Engineer: What surface of the target does this binder cover?

Analyst: A patch of helices, strands and loops on a DUF2507 domain-containing protein from Lentilactobacillus, where aromatic side chains lie among charged ones. Structures and outcomes alike are computed, with each effect drawn from comparing predictions rather than measurements.

Engineer: The target sequence is: MDNEAYTTIINDPHMADLLGQELIRDDLLPSILGSDNHDISYWAGKHLARNHRLATYDDLIAFFDQFKLGKLNLLKKSGQQLNWELSGPIVKNRLDLFDDPDFYLETGFIAQSCQYILNQVAEAEITKTNPAKGIVLISTYLGKDKPVDDQESDKMFTIAHSDTDQSEDLDSDH

The starting minibinder, 67 residues long, is: MSREELKEELKERAEELLEEAERDKEEYAEVMGEFFGEDSPRYERFMRQITRAVRVFEMIIELLDEA

The two are predicted to dock like this:
């Protein structure tokens, strides 16, 4: 991590507590994995989601917020495709401070989480990265087949919501 | 834990991850092939990405078998 990135992080109230996360995420891992970083990270994101199974879109959005991955917003769901926006100060700073920051981990996590939430085979890709606006656009594609669901039920992750947000979770409808 | 016991545990873990990655590759190929066509450069890029994860675990198992 160069001194300019370090200085920017420690002086930004959105990033100061994330210095260790960014050291691992945007310095250490790219240096070890090299050109394979993004390719491996997509699978790693899916693997991470299998160990943190989320039940609803609100859980997924809350997970991204609490784990400091960014502000996740579902822009559109039509047919067999979902369009996501990943944004906010964390995403903007990572795009500004690092040469080739990885967002394939988030992309794989979203794909696998959508598969659980919708009970449909799901895959995803980054469709656009806009560093000037601090935005990453991600599309999720839903297959026709249902996933094999008897292998994943024991990895449920109950994400905490604030007292005002903790309400009628849609788990009972599924 | 002996060296042989540790090696066998690492291999078992790598085989579990390989199975997971192979299922992911099959699902990825199906979904992305349907959306973009198996002849497209976009499909070829996707398959290259997911195939690398499978190859990493295959290589780990090969190295553990040789050690």
């Amino acid at each position: 991590m160069d001194n300019e990135a370090y200085t920017t992080i420690i002086n930004d109230p959105h990033m100061a507590d994330l210095l260790g996360q960014e050291l691992i995420r945007d310095d250490l891992l790219p240096s070890i994995l090299g050109s394979d970083n993004h390719d491996i990270s997509y699978w790693a994101g899916k693997h991470l989601a299998r160990n943190h199974r989320l039940a609803t879109y609100d859980d997924l959005i809350a997970f991204f917020d609490q784990f400091k991955l960014g502000k996740l917003n579902l822009l559109k769901k039509s047919g067999q495709q979902l369009n996501w926006e990943l944004s906010g100060p964390i995403v903007k700073n990572r795009l500004d401070l690092f040469d080739d920051p990885d967002f394939y981990l988030e992309t794989g996590f979203i794909a696998q989480s959508c598969q659980y939430i919708l009970n449909q085979v799901a895959e995803a890709e980054i469709t656009k990265t806009n560093p000037a606006k601090g935005i990453v656009l991600i599309s999720t594609y839903l297959g026709k087949d249902k996933p094999v669901d008897d292998q994943e039920s024991d990895k449920m992750f109950t994400i905490a919501h604030s007292d005002t947000d903790q309400s009628e979770d849609l788990d009972s409808d599924h | 834990m002996s060296r042989e016991e540790l090696k066998e545990e690492l291999k078992e873990r790598a085989e579990e991850l390989l199975e997971e990655a192979e299922r992911d590759k099959e699902e990825y190929a199906e979904v992305m092939g349907e959306f973009f066509g198996e002849d497209s450069p976009r499909y070829e890029r996707f398959m290259r990405q997911i195939t690398r994860a499978v190859r990493v675990f295959e290589m780990i198992i090969e190295l553990l078998d040789e050690a």

The first trial is E27F+V56Y. How does binding shift, if at all?

Analyst: Binder Glu27, in helix 1, rests on target Val121 near the like-charged Glu123, while Val56, in helix 2, touches target Ile40. Predicted binding shifts downward from the baseline, meaning the best design so far. No reliable pose emerges. The rings may be too bulky, but neither can be blamed alone.

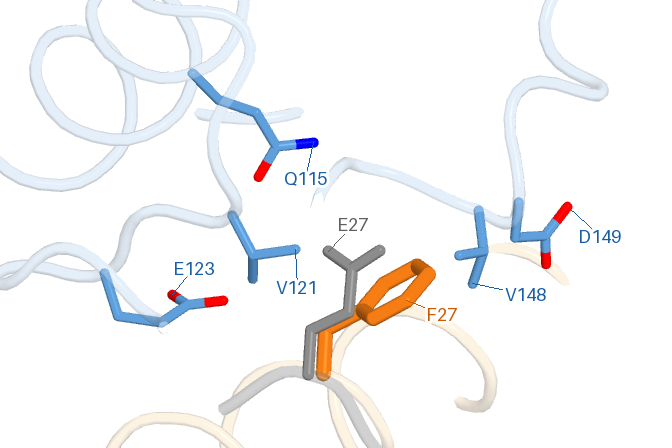
E27F beside target Gln115, Val121 and Glu123, with the old side chain gray, the new one orange and target residues blue. Each close-up shows one of several predicted models, with close polar atoms joined by dashes; the text counts only contacts that most of the models share.

Engineer: Does the binder do better with R45T?

Analyst: Arg45, in helix 2, only grazes target Glu125. Predicted binding is about the same, so the baseline stands. The variant's placement is uncertain, but the arginine seems to contribute little.

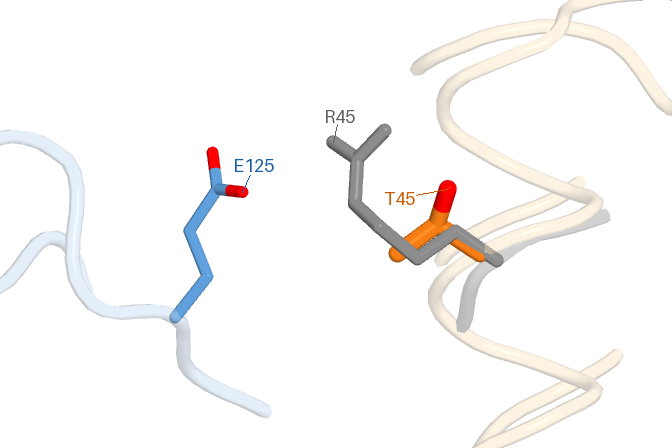
R45T near target Glu125.

Engineer: Rank L17F against the baseline. Which binds more strongly?

Analyst: Leu17, in helix 1, lies against target Trp43. The variant appears stronger in the prediction and becomes the baseline. Phe17 reaches both Trp43 and His47 on the target, and binder Glu20 gains a hydrogen bond to that tryptophan, though binder Ala21 and Ala53 lose their packing against it. A broad ring probably covers this aromatic patch better than leucine does.

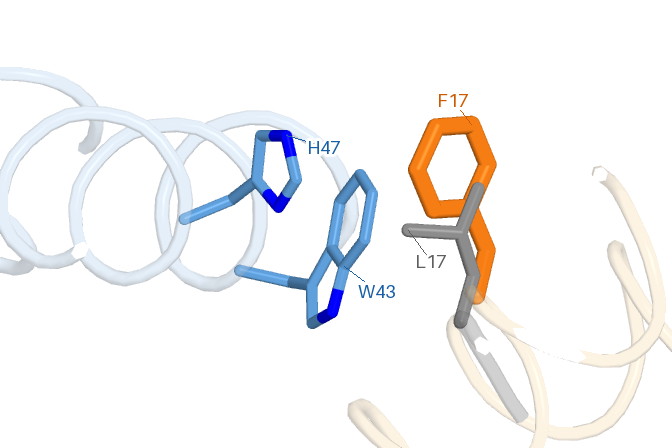
L17F with target Trp43 and His47.

Engineer: Would you call E30Q+R45F a stronger or weaker binder?

Analyst: Glu30, in helix 1, brushes target Lys144, and binder Arg45 now has no steady partner. I would expect a weaker binder. Without a dependable pose, the contacts don't explain why these peripheral changes hurt.

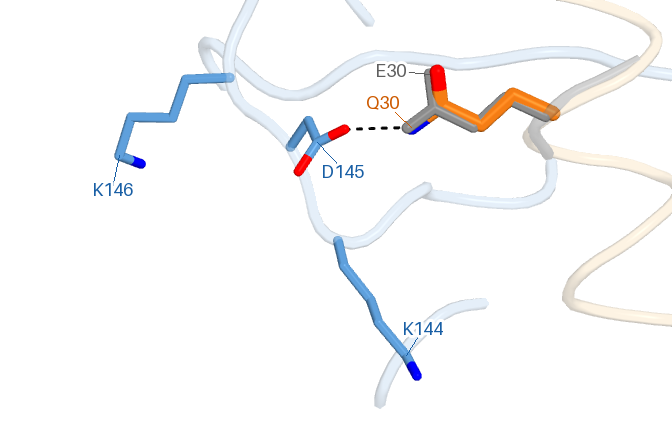
E30Q near target Lys144, Asp145 and Lys146.

Engineer: Would E20L+R42L+R52K lose grip on the target?

Analyst: Glu20, in helix 1, hydrogen-bonds to target Trp43 and His47 and forms a salt bridge with Arg50. In helix 2, Arg42 and Arg52 pair with target Glu125 and Asp36, respectively. Yes, the predicted grip loosens sharply, leaving no trustworthy pose. Leucine side chains can make neither hydrogen bonds nor salt bridges, a plausible cause, though the three effects can't be separated.

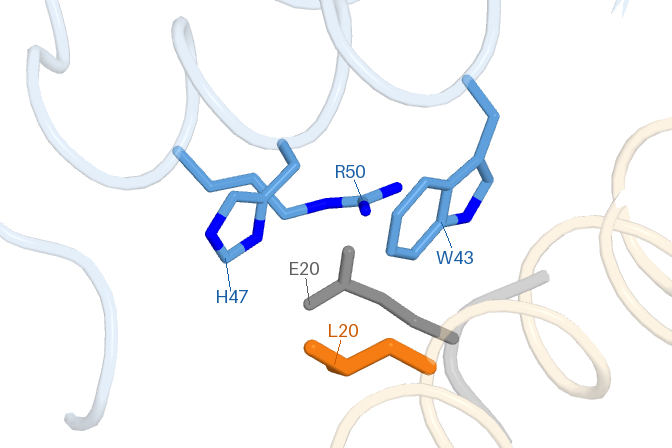
E20L with target Trp43, His47 and Arg50.

Engineer: How does binding shift with E20Q+R23K+F36L?

Analyst: All three sit in helix 1. Glu20 holds that same polar network, Arg23 has no lasting contact, and Phe36 leans on target Tyr141. Computed binding shifts far downward, and the arrangement is unresolved. Glutamine can hydrogen-bond but lacks the charge to pair with target Arg50. Both large losses so far remove binder Glu20, which suggests it matters without isolating it.

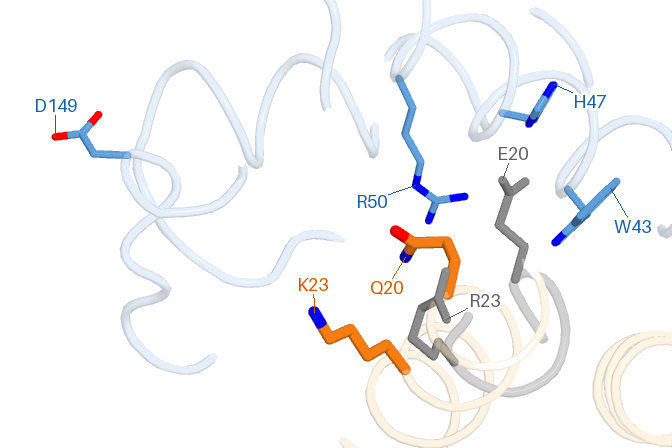
E20Q+R23K with target Trp43, His47, Arg50 and Asp149.

Engineer: Does E30Q+R52K bind better?

Analyst: Binder Glu30 skims target Lys144, and binder Arg52 pairs with target Asp36. No, the prediction is about the same, and neither substitution is kept. Gln30 hydrogen-bonds to target Asp145 and Lys52 bridges target Asp36 and Asp39, while binder Glu27 loses its salt bridge to target Lys146. Lysine apparently serves this acidic patch too. That tolerance points toward the accompanying substitutions in the earlier losses involving E30Q or R52K.

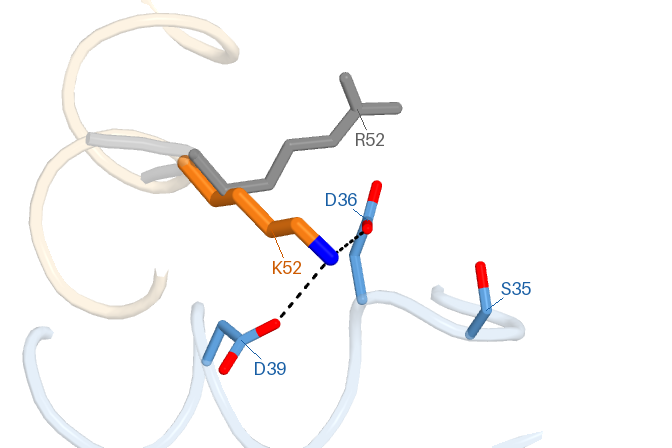
R52K near target Ser35, Asp36 and Asp39.

Engineer: Which binds more strongly, E27M or the baseline?

Analyst: Binder Glu27 touches target Val121, with target Glu123 repelling it and Lys146 attracting it. The baseline is predicted to bind more strongly. Met27 keeps the valine contact but has neither charge interaction. Losing the salt bridge might matter, yet it also vanishes in the previous trial at no net cost, so the explanation is incomplete.

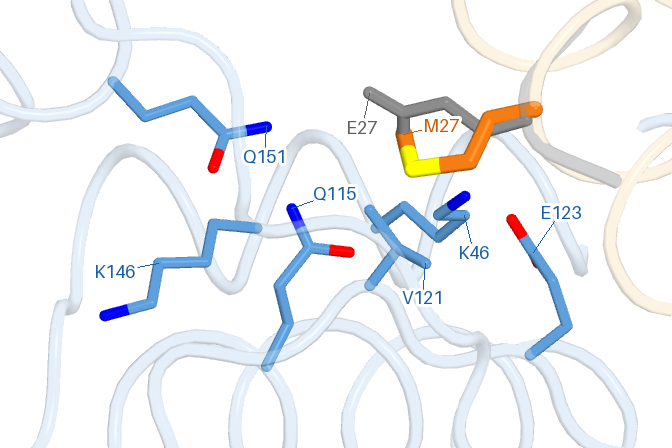
E27M among target Lys46, Val121, Glu123 and Lys146.

Engineer: Would Y28A+F35H+R52K be stronger or weaker?

Analyst: In helix 1, Tyr28 contacts target Tyr42 and Glu123, and Phe35 contacts target Gln80 and Tyr141. Binder Arg52 pairs with target Asp36. The prediction is stronger, and all three join the baseline. Ala28 still touches target Glu123, and Lys52 pairs with target Asp39. His35 keeps the old ring's contacts and adds hydrogen bonds to the target backbone at Gln80 and Leu142. Binder Arg42 also gains a hydrogen bond to target Tyr141. A polar ring plausibly suits exposed backbone, but the credit belongs to the set.

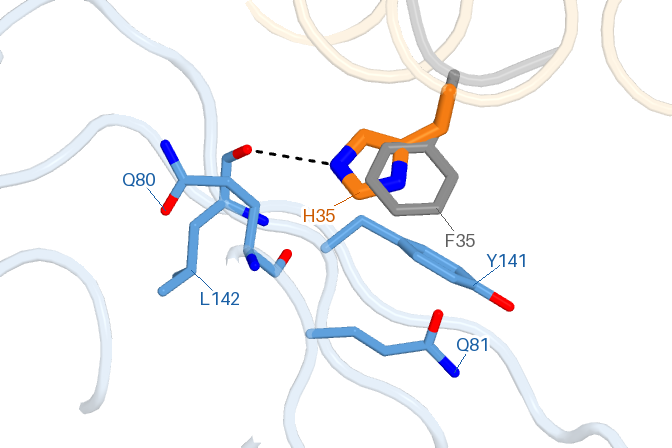
F35H with target Gln80, Gln81, Tyr141 and Leu142.

Engineer: Would R23Y+F36K+F57D lose grip?

Analyst: Binder Arg23 has no regular partner, Phe36 meets target Tyr141, and Phe57, in helix 2, meets target Trp43. Yes, the modelled grip loosens greatly, with no clear docking position. Putting charges where two rings cover aromatic surface probably sacrifices packing and makes burial costly.

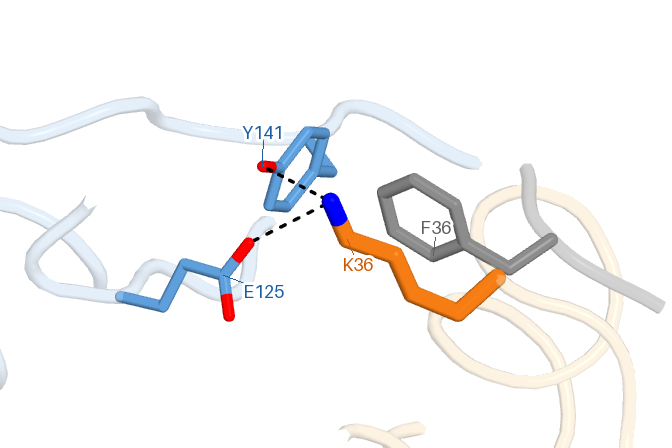
F36K near target Glu125 and Tyr141.

Engineer: Does binding shift with A28V?

Analyst: Binder Ala28 sits against target Glu123. Predicted binding doesn't shift, so alanine stays. Valine keeps that contact. Binder Asp24 and Glu27 gain salt bridges to target Lys46, while binder Phe46 and Ile50 come away from target Tyr42, so gains and losses may cancel.

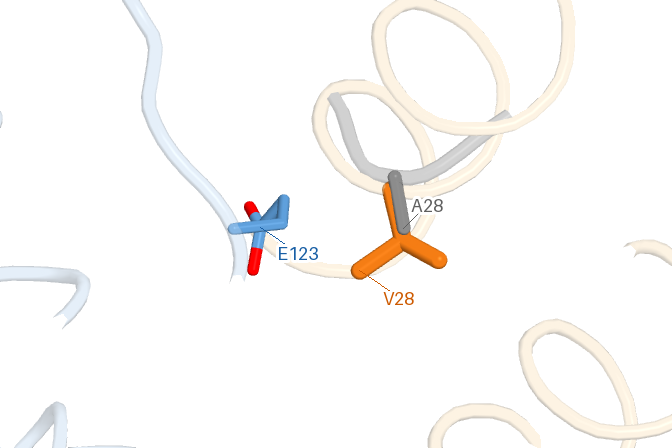
A28V beside target Glu123.

Engineer: Is binding better with V31E+M32L?

Analyst: Both helix 1 residues press against target Glu123 and Tyr141, and Val31 also reaches target Val121. No, it is predicted to be far worse, with no credible pose. A glutamate crowded against target Glu123 would likely be repelled, although the branched leucine could also fit poorly.

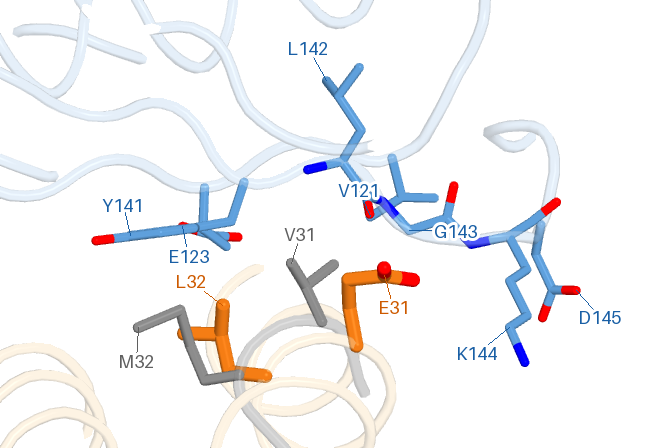
V31E+M32L laid onto the earlier design's pose, near target Val121, Glu123 and Tyr141.

Engineer: How does A21L+H35W+R42K rank against the baseline?

Analyst: Ala21, in helix 1, scarcely reaches target Trp43. Binder His35 bonds to the backbone of target Gln80 and Leu142, and binder Arg42 engages target Glu125 and Tyr141. The baseline is the stronger predicted binder. Leu21 now contacts target Trp43, but binder Phe17 loses that contact. Trp35 drops the bond to target Gln80, and Lys42 keeps its salt bridge but drops the bond to target Tyr141. Either competition for the target tryptophan or the missing hydrogen bonds could account for it.

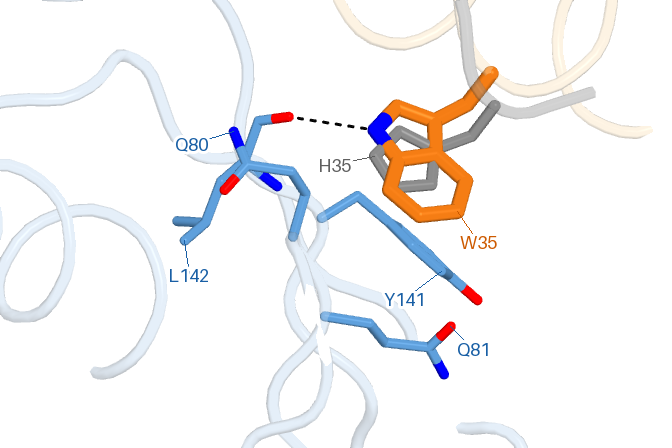
H35W with target Gln80, Gln81, Tyr141 and Leu142.

Engineer: Would you call F36I stronger or weaker?

Analyst: Binder Phe36 rests on target Tyr141. Neither: computed binding is comparable, and phenylalanine stays. Ile36 only grazes target Glu125 and Tyr141, but new salt bridges from binder Glu27 and Glu30 to target Lys146 and Lys144 may compensate.

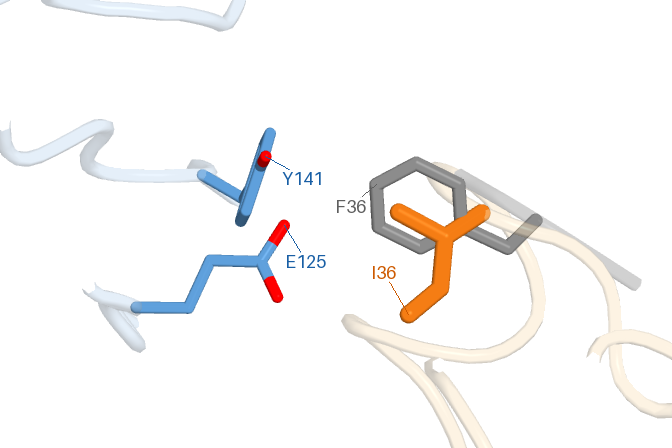
F36I near target Glu125 and Tyr141.

Engineer: Would E30F+R45L+K52L loosen the grip?

Analyst: Binder Glu30 lies against the like-charged target Asp145, binder Arg45 has no stable contact, and binder Lys52 pairs with target Asp39. Yes, the expected grip loosens. Phe30 just brushes target Lys144, and Leu45 finds no steady partner. Leu52 touches target Asp36 and Asp39 without balancing their charge, which is a likely contributor.

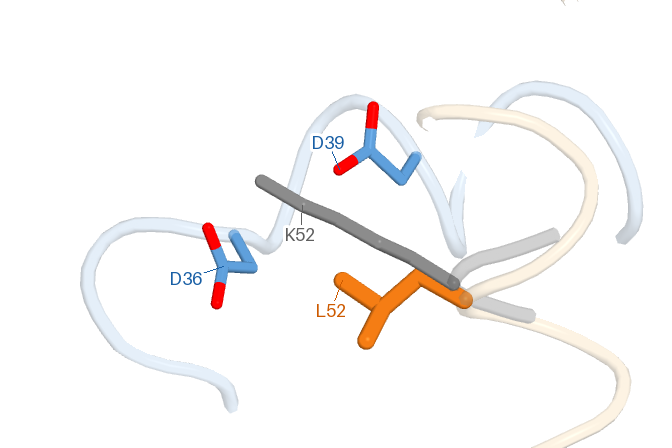
K52L with target Asp36 and Asp39.

Engineer: Which way, if any, does binding shift with D24Y+R45Q+F46Y?

Analyst: Asp24, in helix 1, pairs with target Arg50. In helix 2, Arg45 remains unengaged, while Phe46 nestles among target Tyr42, Glu123 and Glu125. Predicted binding shifts steeply downward, and no pose is convincing. Losing the salt bridge or burying a new hydroxyl could each be responsible.

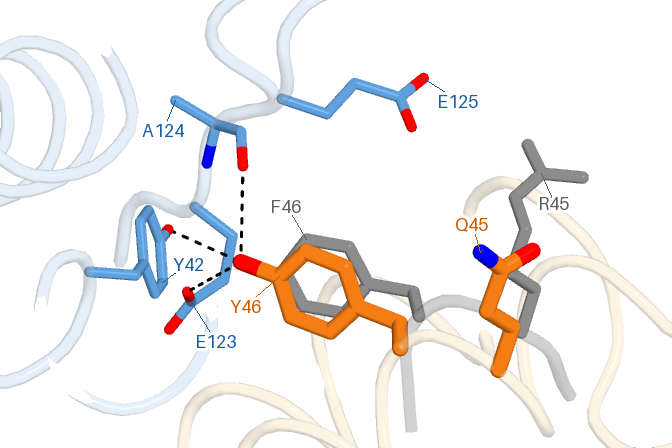
F46Y+R45Q near target Tyr42, Glu123, Ala124 and Glu125.

Engineer: Does the binder do better with R42K+Q49M?

Analyst: In helix 2, Arg42 pairs with target Glu125 and hydrogen-bonds to Tyr141, while Gln49 touches target Asp39. Yes, predicted binding is better, and both are kept. Lys42 retains the salt bridge, Met49 spans target Asp39, Tyr42 and Tyr104, and binder Glu27 gains a hydrogen bond to target Gln115. Flexible, nonpolar methionine plausibly fits the two tyrosines well, though neither substitution is tested alone.

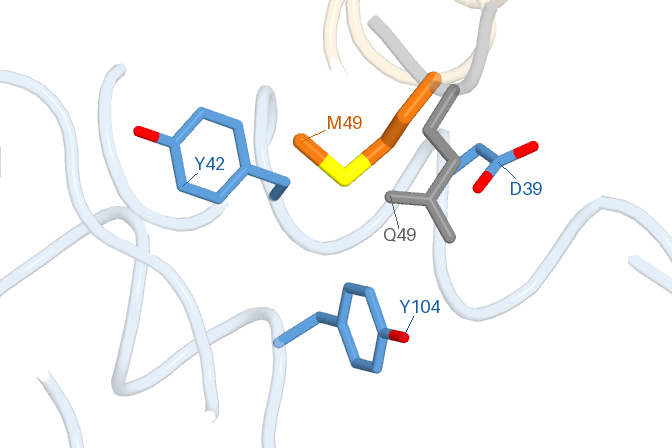
Q49M with target Asp39, Tyr42 and Tyr104.

Engineer: Which design is best overall?

Analyst: The one carrying L17F+Y28A+F35H+R42K+Q49M+R52K. It is predicted to bind far better than the start, with a confidently modelled interface. Its sequence is: MSREELKEELKERAEEFLEEAERDKEEAAEVMGEHFGEDSPKYERFMRMITKAVRVFEMIIELLDEA

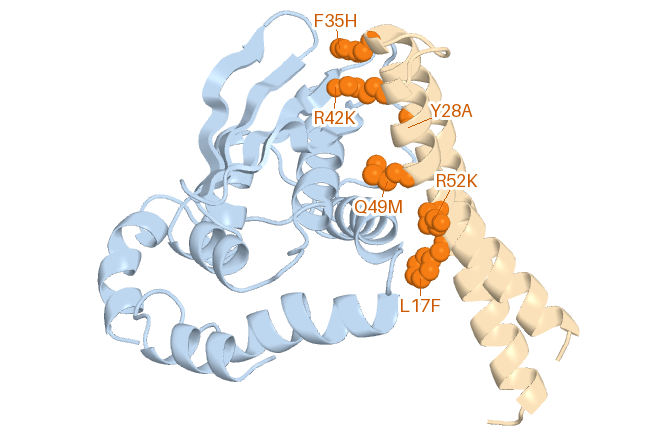
The whole final complex, with the target pale blue, the binder pale orange and side chains that differ from the start as orange spheres.

Engineer: What does this target want from a binder?

Analyst: The predictions favor nonpolar cover for its aromatic residues. The clearest case is binder Phe17 against target Trp43 and His47, the only gain traced to a single substitution. The best design also sets Phe57 on target Trp43, Phe46 and Met49 on target Tyr42, and Val31, Met32 and Phe36 around target Tyr141. Isoleucine is tolerated at binder position 36, and alanine or valine serves at 28.

Around that packing, they favor matched polar groups: binder Glu20 and Asp24 facing target Arg50, positive side chains at binder positions 42 and 52 facing target Glu125 and the Asp36 and Asp39 pair, and binder His35 bonding to the target backbone.

They disfavor methionine in place of binder Glu27. On the less certain evidence of combined substitutions, they also argue against removing the charges at binder positions 20, 24, 42 and 52, or introducing charges at the nonpolar positions 31, 36 and 57.